# A nanobody against a Chlorobiota T9SS domain protein

The starting design was a 124-residue nanobody that sat against strands and loops of its target, a T9SS C-terminal target domain-containing protein from a Chlorobiota bacterium. All structures and effects described here came from a prediction model, and real binding may differ.

Target sequence: MKGLLRIEVPEGLVIKDTELLNLEGRQVKRFKKGLTVLKVSDIPASPYVLRINTSEGVFTEKVVVE

Starting nanobody: QVQLQESGGGLVQAGGSLRLSCAASGRTSRIFYIGWFRQAPGKEREFVATVDVGDGSTVYADFVKGRFTLSRDNAKNMVYLQMNSLKPEDTAVYYCGASIIRLGGTSEEAYKYWGQGTQVTVSS

The two are predicted to dock like this:
């Protein structure tokens, strides 16, 4: 579905916060603790990096907002 | 904790085939992706292929599409990379990785567990 990014995490892993970064590394949006469905409908269509800070470390992934 | 062990590397002539295996053990119920990356001397580790262990969907890097096939045996926590039509530029150490975050599966940084690697050498 357009305008949403979905994350799935295992039971017991806590999402502390999630950031959407542009390719220059600037934060363009920050998401609350625990969210696994991220609204990005207000974000210009482009590639980004999603940075997920969790109880078990930081995870990053390239994503495309369409 | 997840442990990964690669096997099946070796020396092969151009045009040949190899099958790599990745055995996952430990706390494997948390794994969303098991993927293959490779690193040639002097280069950064690059994505090759990954499989979502839940639904079986696969993603391949553009450079290997059509030549490599991922398959899995979830009951044994085994992932296989069948590599056909090998070229000298496929020469690298191949690493198996596991990711516990289900999002895209193609970024090295999302993989926190790694095997020791298996050497693939393709001679001309």
């Amino acid at each position: 579905m357009k305008g949403l990014l979905r994350i799935e995490v295992p039971e017991g892993l806590v999402i502390k916060d999630t950031e959407l970064l542009n390719l220059e590394g600037r934060q363009v949006k920050r998401f609350k603790k625990g969210l696994t469905v991220l609204k990005v409908s207000d974000i210009p269509a482009s590639p980004y990096v999603l940075r997920i800070n969790t109880s078990e470390g930081v995870f990053t992934e390239k994503v495309v907002v369409e | 904790q997840v442990q990964l062990q690669e096997s099946g590397g070796g020396l092969v002539q151009a045009g040949g085939s190899l099958r790599l295996s990745c055995a996952a053990s430990g706390r494997t119920s948390r794994i969303f992706y098991i993927g293959w990356f490779r690193q040639a001397p002097g280069k950064e580790r690059e994505f090759v292929a990954t499989v979502d262990v839940g639904d079986g969907s696969t993603v391949y890097a553009d450079f290997v599409k059509g030549r490599f096939t991922l398959s899995r045996d979830n009951a044994k926590n085994m992932v296989y990379l069948q590599m056909n039509s090998l070229k000298p530029e496929d020469t690298a150490v191949y690493y198996c990785g596991a990711s516990i975050i289900r999002l895209g599966g193609t970024s090295e940084e999302a993989y926190k567990y790694w095997g020791q690697g298996t050497q693939v050498t393709v001679s001309s």

Numbering is sequential along each chain, without an antibody numbering scheme.

CDR3 made most of the contacts. Its Ile100, Ile101 and Leu103 lay against a hydrophobic surface formed by the target's Val9, Pro10, Leu13, Leu50, Phe59 and Val63, with Lys112 also resting on Phe59. The nanobody's Arg102 held target Glu8 through a salt bridge and a backbone hydrogen bond, while Gly105, Thr106 and Ser107 gathered around target Glu61. From CDR1, Phe32 covered the target's Glu8 and Val9, and Arg30 touched Pro10 and paired with Glu56.

Each step mutated the parent sequence, meaning the best design up to that point, and was compared with it.

## CDR3 along the target's strands

The first step combined I101T and L103Y, and predicted binding was far weaker. The nanobody's Ile101 had touched target Val9, Leu13 and Phe59, and its Leu103 had touched Leu50, Glu61 and Val63. The model could not place the variant reliably. Both mutations brought a hydroxyl to a largely hydrophobic surface, so either could have been responsible.

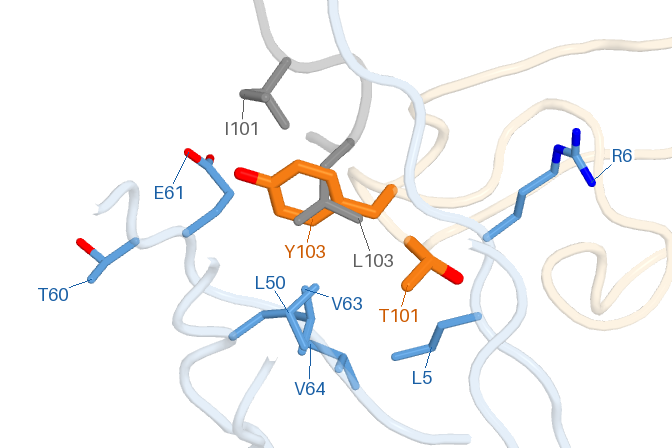
I101T and L103Y near target Leu50, Glu61 and Val63, with old side chains in gray, new ones in orange and target residues in blue. Only one of the repeated predictions is pictured each time, with dashes for its possible hydrogen bonds; a bond that most other predictions lack is treated as absent in the text.

S107R with K112V was predicted to diminish binding. Ser107 had hydrogen-bonded to target Glu61 and the backbone of Lys62, and Lys112 had leaned on target Phe59. No dependable pose emerged. Arginine might seem a natural partner for Glu61, but it may have been too large for a site that held serine.

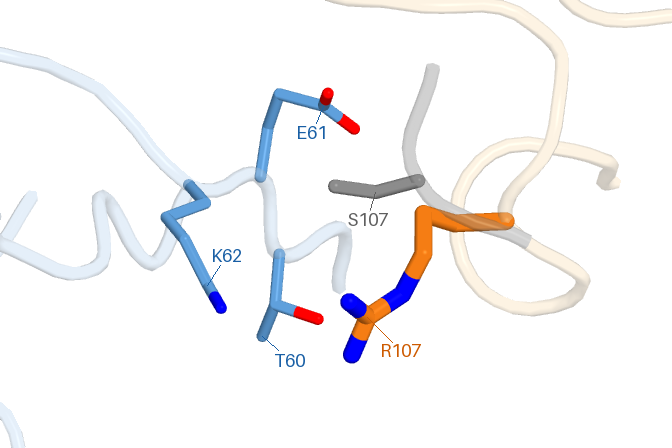
S107R beside target Thr60, Glu61 and Lys62.

G104Q was expected to enhance affinity. Glycine had only grazed target Glu61, whereas glutamine lay against both Glu61 and Val63, probably filling unused space. The nanobody's Glu109 also came to touch target Thr60, although Leu103 left target Leu50 and Thr106 lost a hydrogen bond to Glu61. This variant became the parent sequence.

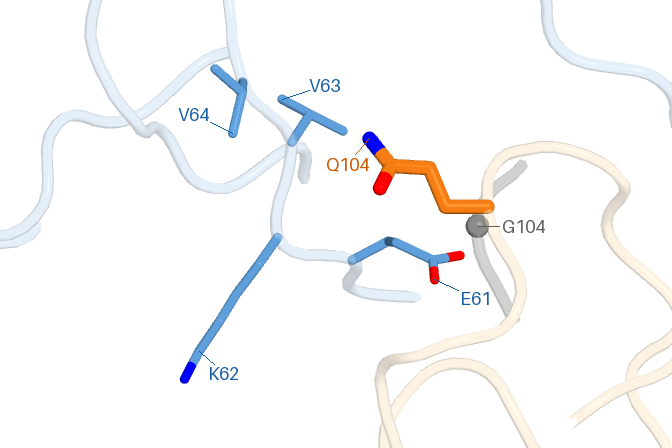
G104Q with target Glu61, Lys62, Val63 and Val64.

## Around target Pro10 and Glu61

Together, R30G and I100L were predicted to diminish binding sharply, and the variant's position on the target was uncertain. Glycine removed the side chain that had touched target Pro10 and formed a salt bridge with Glu56. Leucine moved the branch point of the residue lying against Pro10 and Phe59. The two effects could not be separated.

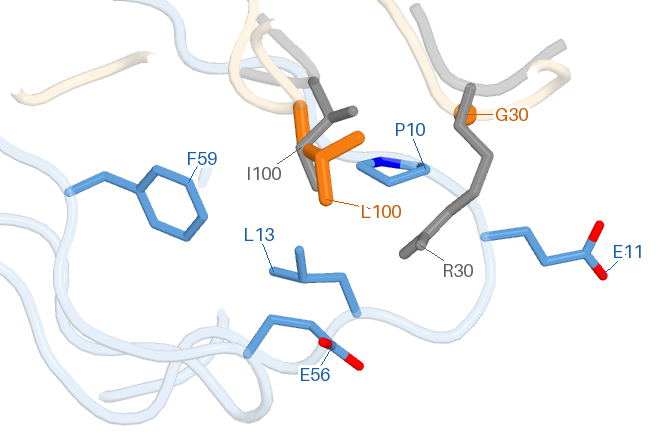
R30G and I100L near target Pro10, Glu56 and Phe59.

With G105L and S107A, predicted binding was also much weaker. Both original residues had offered backbone hydrogen bonds to target Glu61, and Ser107 had also bonded to the Lys62 backbone. The model found no convincing arrangement. Glycine permits backbone angles that leucine disfavors, so the turn may have been strained, though the alanine could also have contributed.

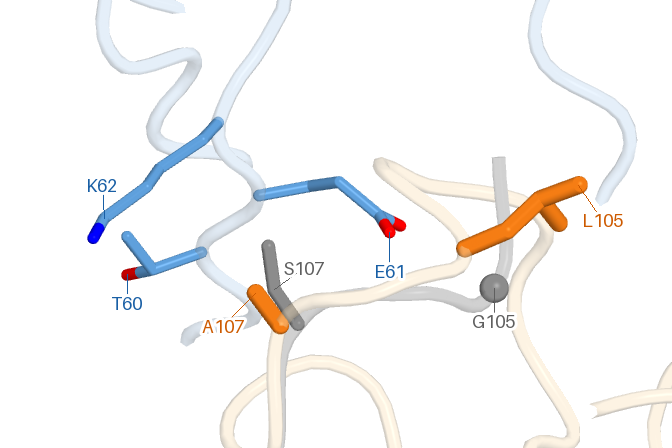
G105L and S107A, laid onto the parent's pose, beside target Thr60, Glu61 and Lys62.

R102K with L103F left predicted binding about the same. Lysine preserved arginine's salt bridge, backbone bond and packing with target Glu8. Phenylalanine kept leucine's contacts with target Glu61 and Val63 and reached further, to Leu5, Ile7 and Leu50. However, the nanobody's Gln104 came away from Glu61 and Val63, and Ile100 from Pro10, which may have offset the gain. The parent sequence was retained.

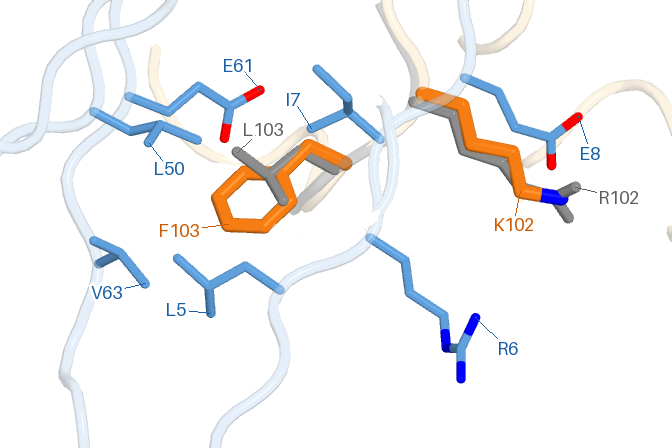
R102K and L103F among target Leu5, Ile7, Glu8, Leu50, Glu61 and Val63.

## CDR1 and the target's Glu8 to Leu13 loop

The CDR1 pair R30K and F32L was expected to reduce affinity greatly. Arg30 had engaged target Pro10 and Glu56, and Phe32 had covered Glu8 and Val9. Although the mutations preserved charge and hydrophobicity, respectively, the variant could not be placed with confidence, suggesting that shape mattered at one or both positions.

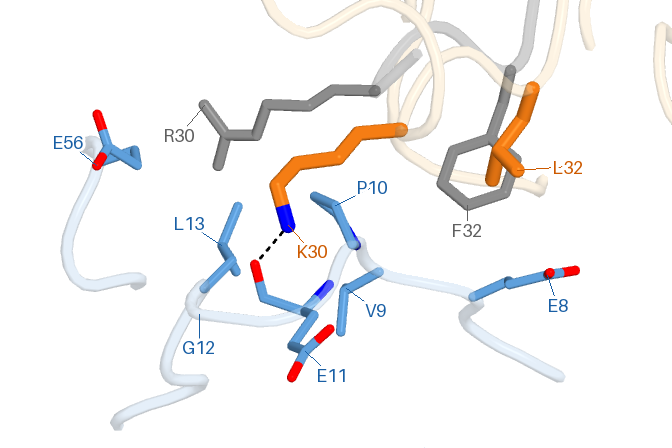
R30K and F32L near target Glu8, Val9, Pro10 and Glu56.

F32R alone made predicted binding far weaker, again without a trustworthy pose. Target Glu8 offered an opposite charge, but it was already paired with the nanobody's Arg102. A flexible, charged side chain was probably a poor substitute for a flat, nonpolar ring over Glu8 and Val9.

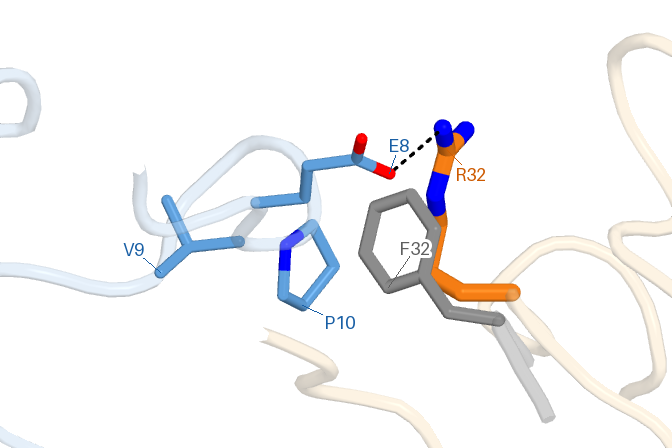
F32R against target Glu8, Val9 and Pro10.

I100V, at the CDR3 position facing the same target loop, was predicted to diminish binding. Valine still touched target Pro10 and Phe59, as isoleucine had, so the contacts did not explain the loss. Being one carbon smaller, it may have filled the space less well.

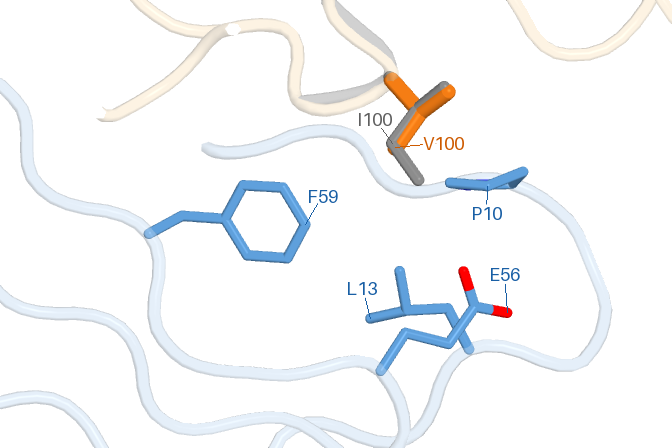
I100V among target Pro10, Leu13, Glu56 and Phe59.

## The target's Phe59 to Val64 strand

For S107W, the expectation was a large reduction in affinity. Serine had nestled against target Glu61, bonding to it and to the Lys62 backbone, and the tryptophan variant gave no reliable complex. With only one mutation involved, this suggested that the turn had little room for bulk at position 107.

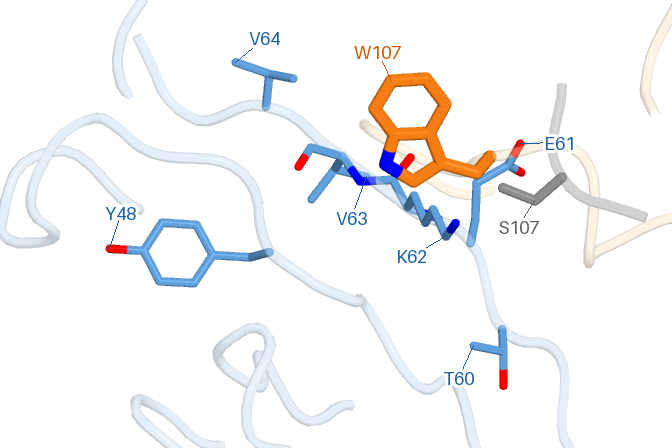
S107W, laid onto the parent's pose, near target Glu61, Lys62 and Val63.

A110L was predicted to boost binding substantially. Alanine had made a backbone hydrogen bond with target Thr60. That bond was not seen in this model, but leucine lay against target Glu61, and the nanobody's Leu103 regained target Leu50. Glutamate has a nonpolar stem beneath its charge, and covering it may have helped seat the loop. Leu110 was carried forward.

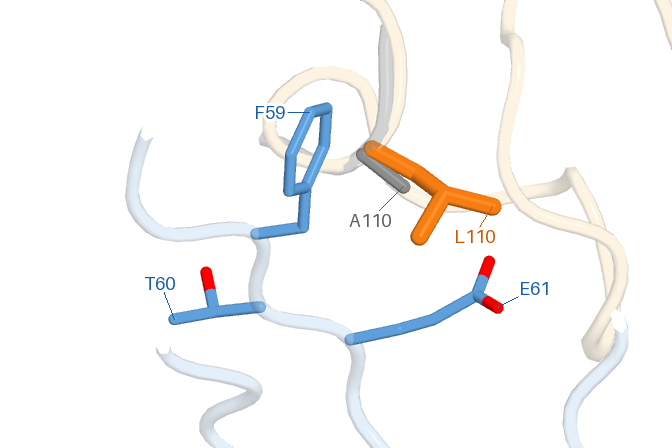
A110L beside target Phe59, Thr60 and Glu61.

Predicted binding was stronger with Q104Y and T106R. Tyrosine kept glutamine's backbone bond to target Glu61 and its contacts with Glu61 and Val63, and it lay along Lys62, where glutamine had bonded to the backbone. Arg106 made the same backbone bond to Glu61 as threonine.

Elsewhere, the nanobody's Glu109 gained a backbone bond with target Thr60 and Lys112 a salt bridge with Glu56, while Leu103 again left Leu50. The broad ring may have suited the strand, but neither mutation was tested alone. Both entered the parent sequence.

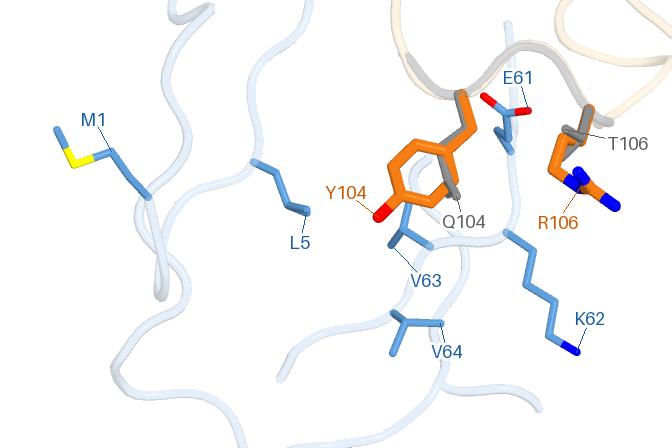
Q104Y and T106R along target Glu61, Lys62, Val63 and Val64.

## The flanks at target Glu56 and Val9

K112Y was expected to reduce affinity markedly, and the model did not settle on a clear pose. Lysine had both rested on target Phe59 and paired with Glu56. Tyrosine could in principle stack on Phe59 but could not supply the charge, so a long, positive side chain appeared to suit this site better.

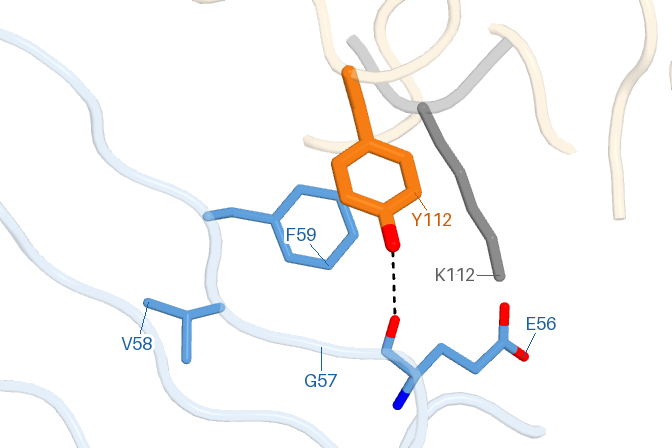
K112Y near target Glu56, Val58 and Phe59.

F32Y with E109D gave far weaker predicted binding and an uncertain placement. The first added a hydroxyl to the ring over target Glu8 and Val9. The second shortened a residue that had touched target Thr60 and bonded to its backbone. Which of these small changes mattered was unresolved.

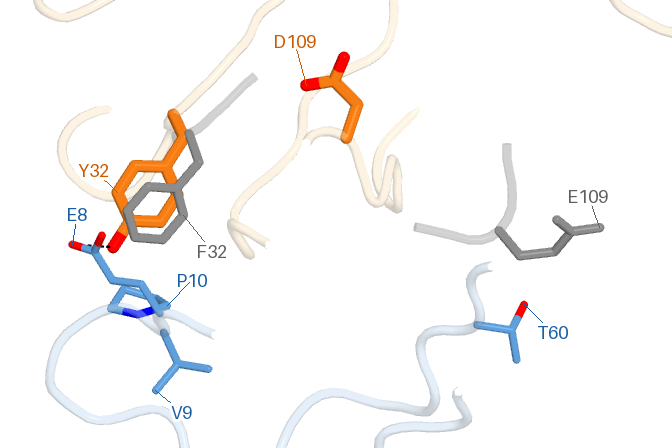
F32Y and E109D with target Glu8, Val9, Pro10 and Thr60.

On its own, F32P was predicted to diminish binding severely. Proline made no lasting contact where phenylalanine had covered target Glu8 and Val9. The nanobody's Ile101 also lost target Val9, and Glu109 lost its backbone bond with Thr60, suggesting that the CDR1 ring helped position CDR3.

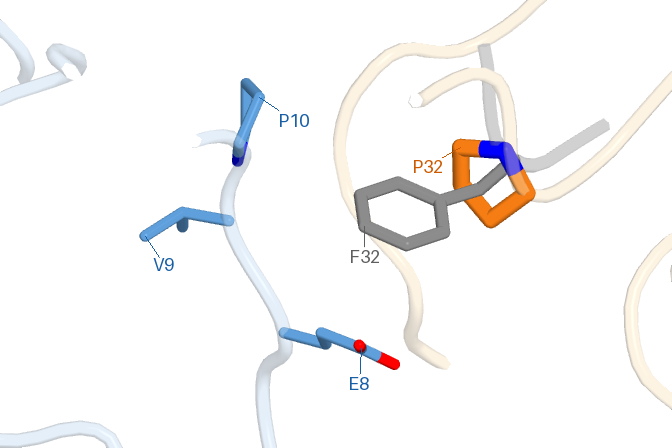
F32P beside target Glu8, Val9 and Pro10.

## The CDR3 turn and target Glu61

Combining S107R and K112Y was expected to reduce affinity greatly. Arg107 kept none of serine's hold on target Glu61 and Lys62, while Tyr112 touched Phe59 without the Glu56 salt bridge. The nanobody shifted: its Tyr104 lost the backbone bond to Glu61 and met target Arg6 and Glu8, and Ile100 and Leu103 left Pro10 and Val63, respectively. K112Y had been costly alone, so arginine's share was unclear.

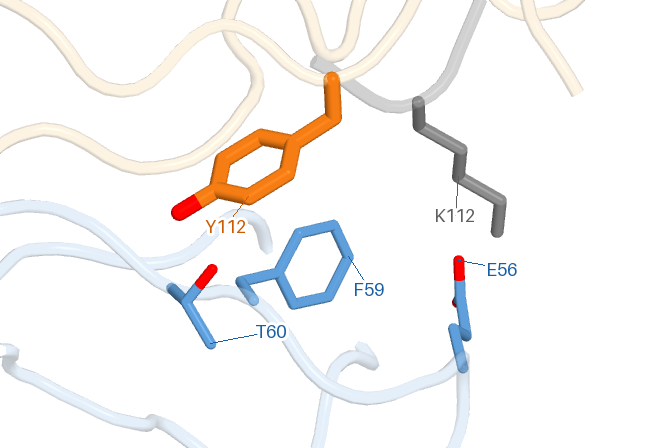
K112Y with target Glu56, Phe59 and Thr60.

S107G with E109H was predicted to boost binding. Glycine kept the backbone bond to target Glu61 but gave up serine's packing there and its bond to Lys62. Histidine kept the backbone bond with target Thr60, without glutamate's packing. The nanobody's Lys112 gained a bond to the target's Glu56 backbone, while Ile100 left Pro10 and Ile101 left Val9.

These contacts did not readily account for the gain. Glycine may have eased the turn, or removing a negative charge near Glu61 may have helped. The pair joined the parent sequence.

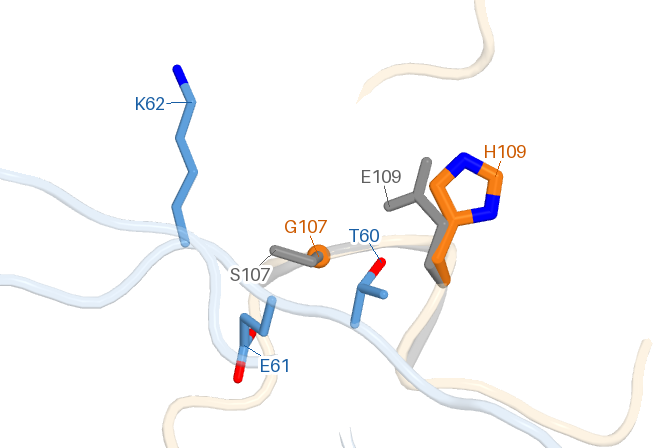
S107G and E109H beside target Thr60, Glu61 and Lys62.

Predicted binding was much weaker with R30I and G105Y. Isoleucine still touched target Pro10 but could not pair with Glu56, which the nanobody's Arg27 took up in a shifted pose. Tyr105 reached target Leu5, Val63 and the Val64 backbone, but lacked glycine's bond to Glu61. Tyr104 also let go of Glu61, and Leu103 of Val63. The new contacts apparently did not make up for those displaced.

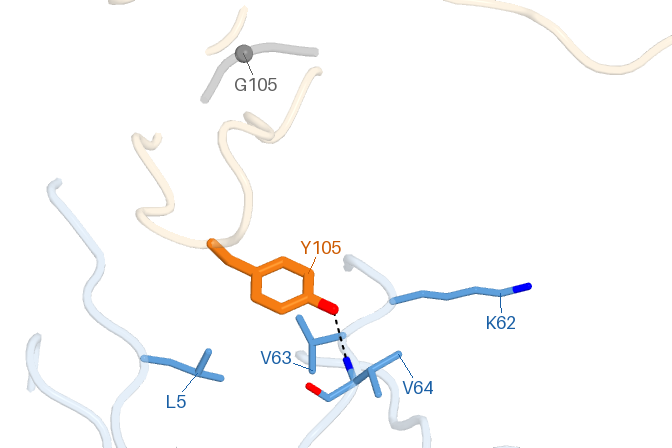
G105Y near target Leu5, Val63 and Val64, with the parent laid onto the new pose.

The reversion L110A was predicted to diminish binding considerably. In this parent, leucine had touched target Glu61 and bonded to the Thr60 backbone. Alanine still touched Glu61 and made a backbone bond to it, but lost the bond with Thr60. The pose shifted, pulling Tyr104 off Glu61 and moving Ile100 from target Leu13 to Pro10 and Phe59. This supported the inference that leucine's bulk helped seat the loop.

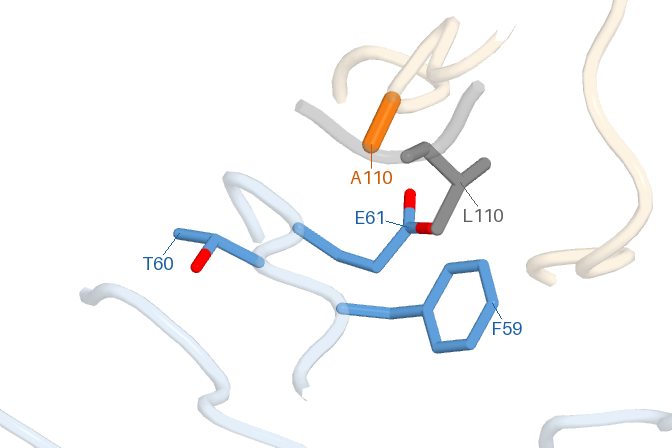
L110A with target Phe59, Thr60 and Glu61.

## The whole interface

The best design carried G104Y (by way of glutamine), T106R, S107G, E109H and A110L, all in CDR3. Its predicted binding was far stronger than that of the starting design, and its interface was modelled with confidence.

Final nanobody: QVQLQESGGGLVQAGGSLRLSCAASGRTSRIFYIGWFRQAPGKEREFVATVDVGDGSTVYADFVKGRFTLSRDNAKNMVYLQMNSLKPEDTAVYYCGASIIRLYGRGEHLYKYWGQGTQVTVSS

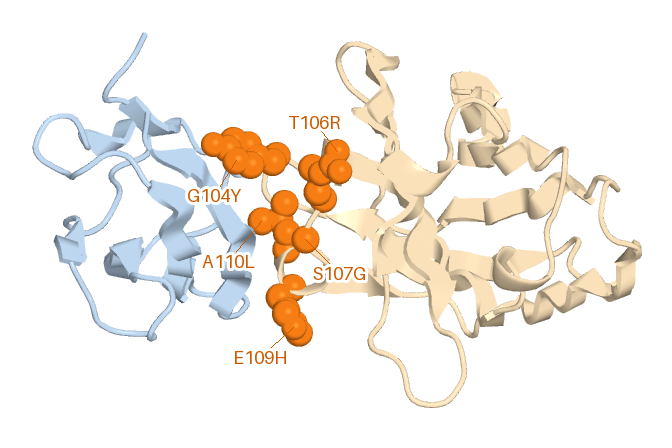
The final complex, with the target in pale blue, the nanobody in pale orange and side chains that differ from the start as orange spheres.

The predictions favored a CDR3 whose backbone gripped the target's strand, with residues 104 to 107 hydrogen-bonding to Glu61 and residues 109 and 110 pairing with Thr60. Leucine at 110 had the clearest support. Position 104 favored a sizeable side chain, ultimately tyrosine, lying over target Glu61 to Val63. Positions 105 and 107 did best as glycines, while Arg106 and His109 were supported only as members of pairs.

Around this core, the predictions favored hydrophobic side chains on the nanobody: Phe32 over target Glu8 and Val9, Ile100 against Leu13, Ile101 against Phe59, and Leu103 against Leu50 and Val63. They also favored positive partners for the target's flanking glutamates, with Arg102 at Glu8 and both Arg30 and Lys112 at Glu56. Lysine at 102 and phenylalanine at 103 were tolerated together.

The predictions argued against replacing Phe32, shortening Ile100 or Leu110, trading Lys112 for tyrosine, or crowding position 107. More tentatively, since the evidence came from paired mutations, they also disfavored bulk at 105, replacing Arg30, and hydroxyl-bearing side chains at 101 and 103.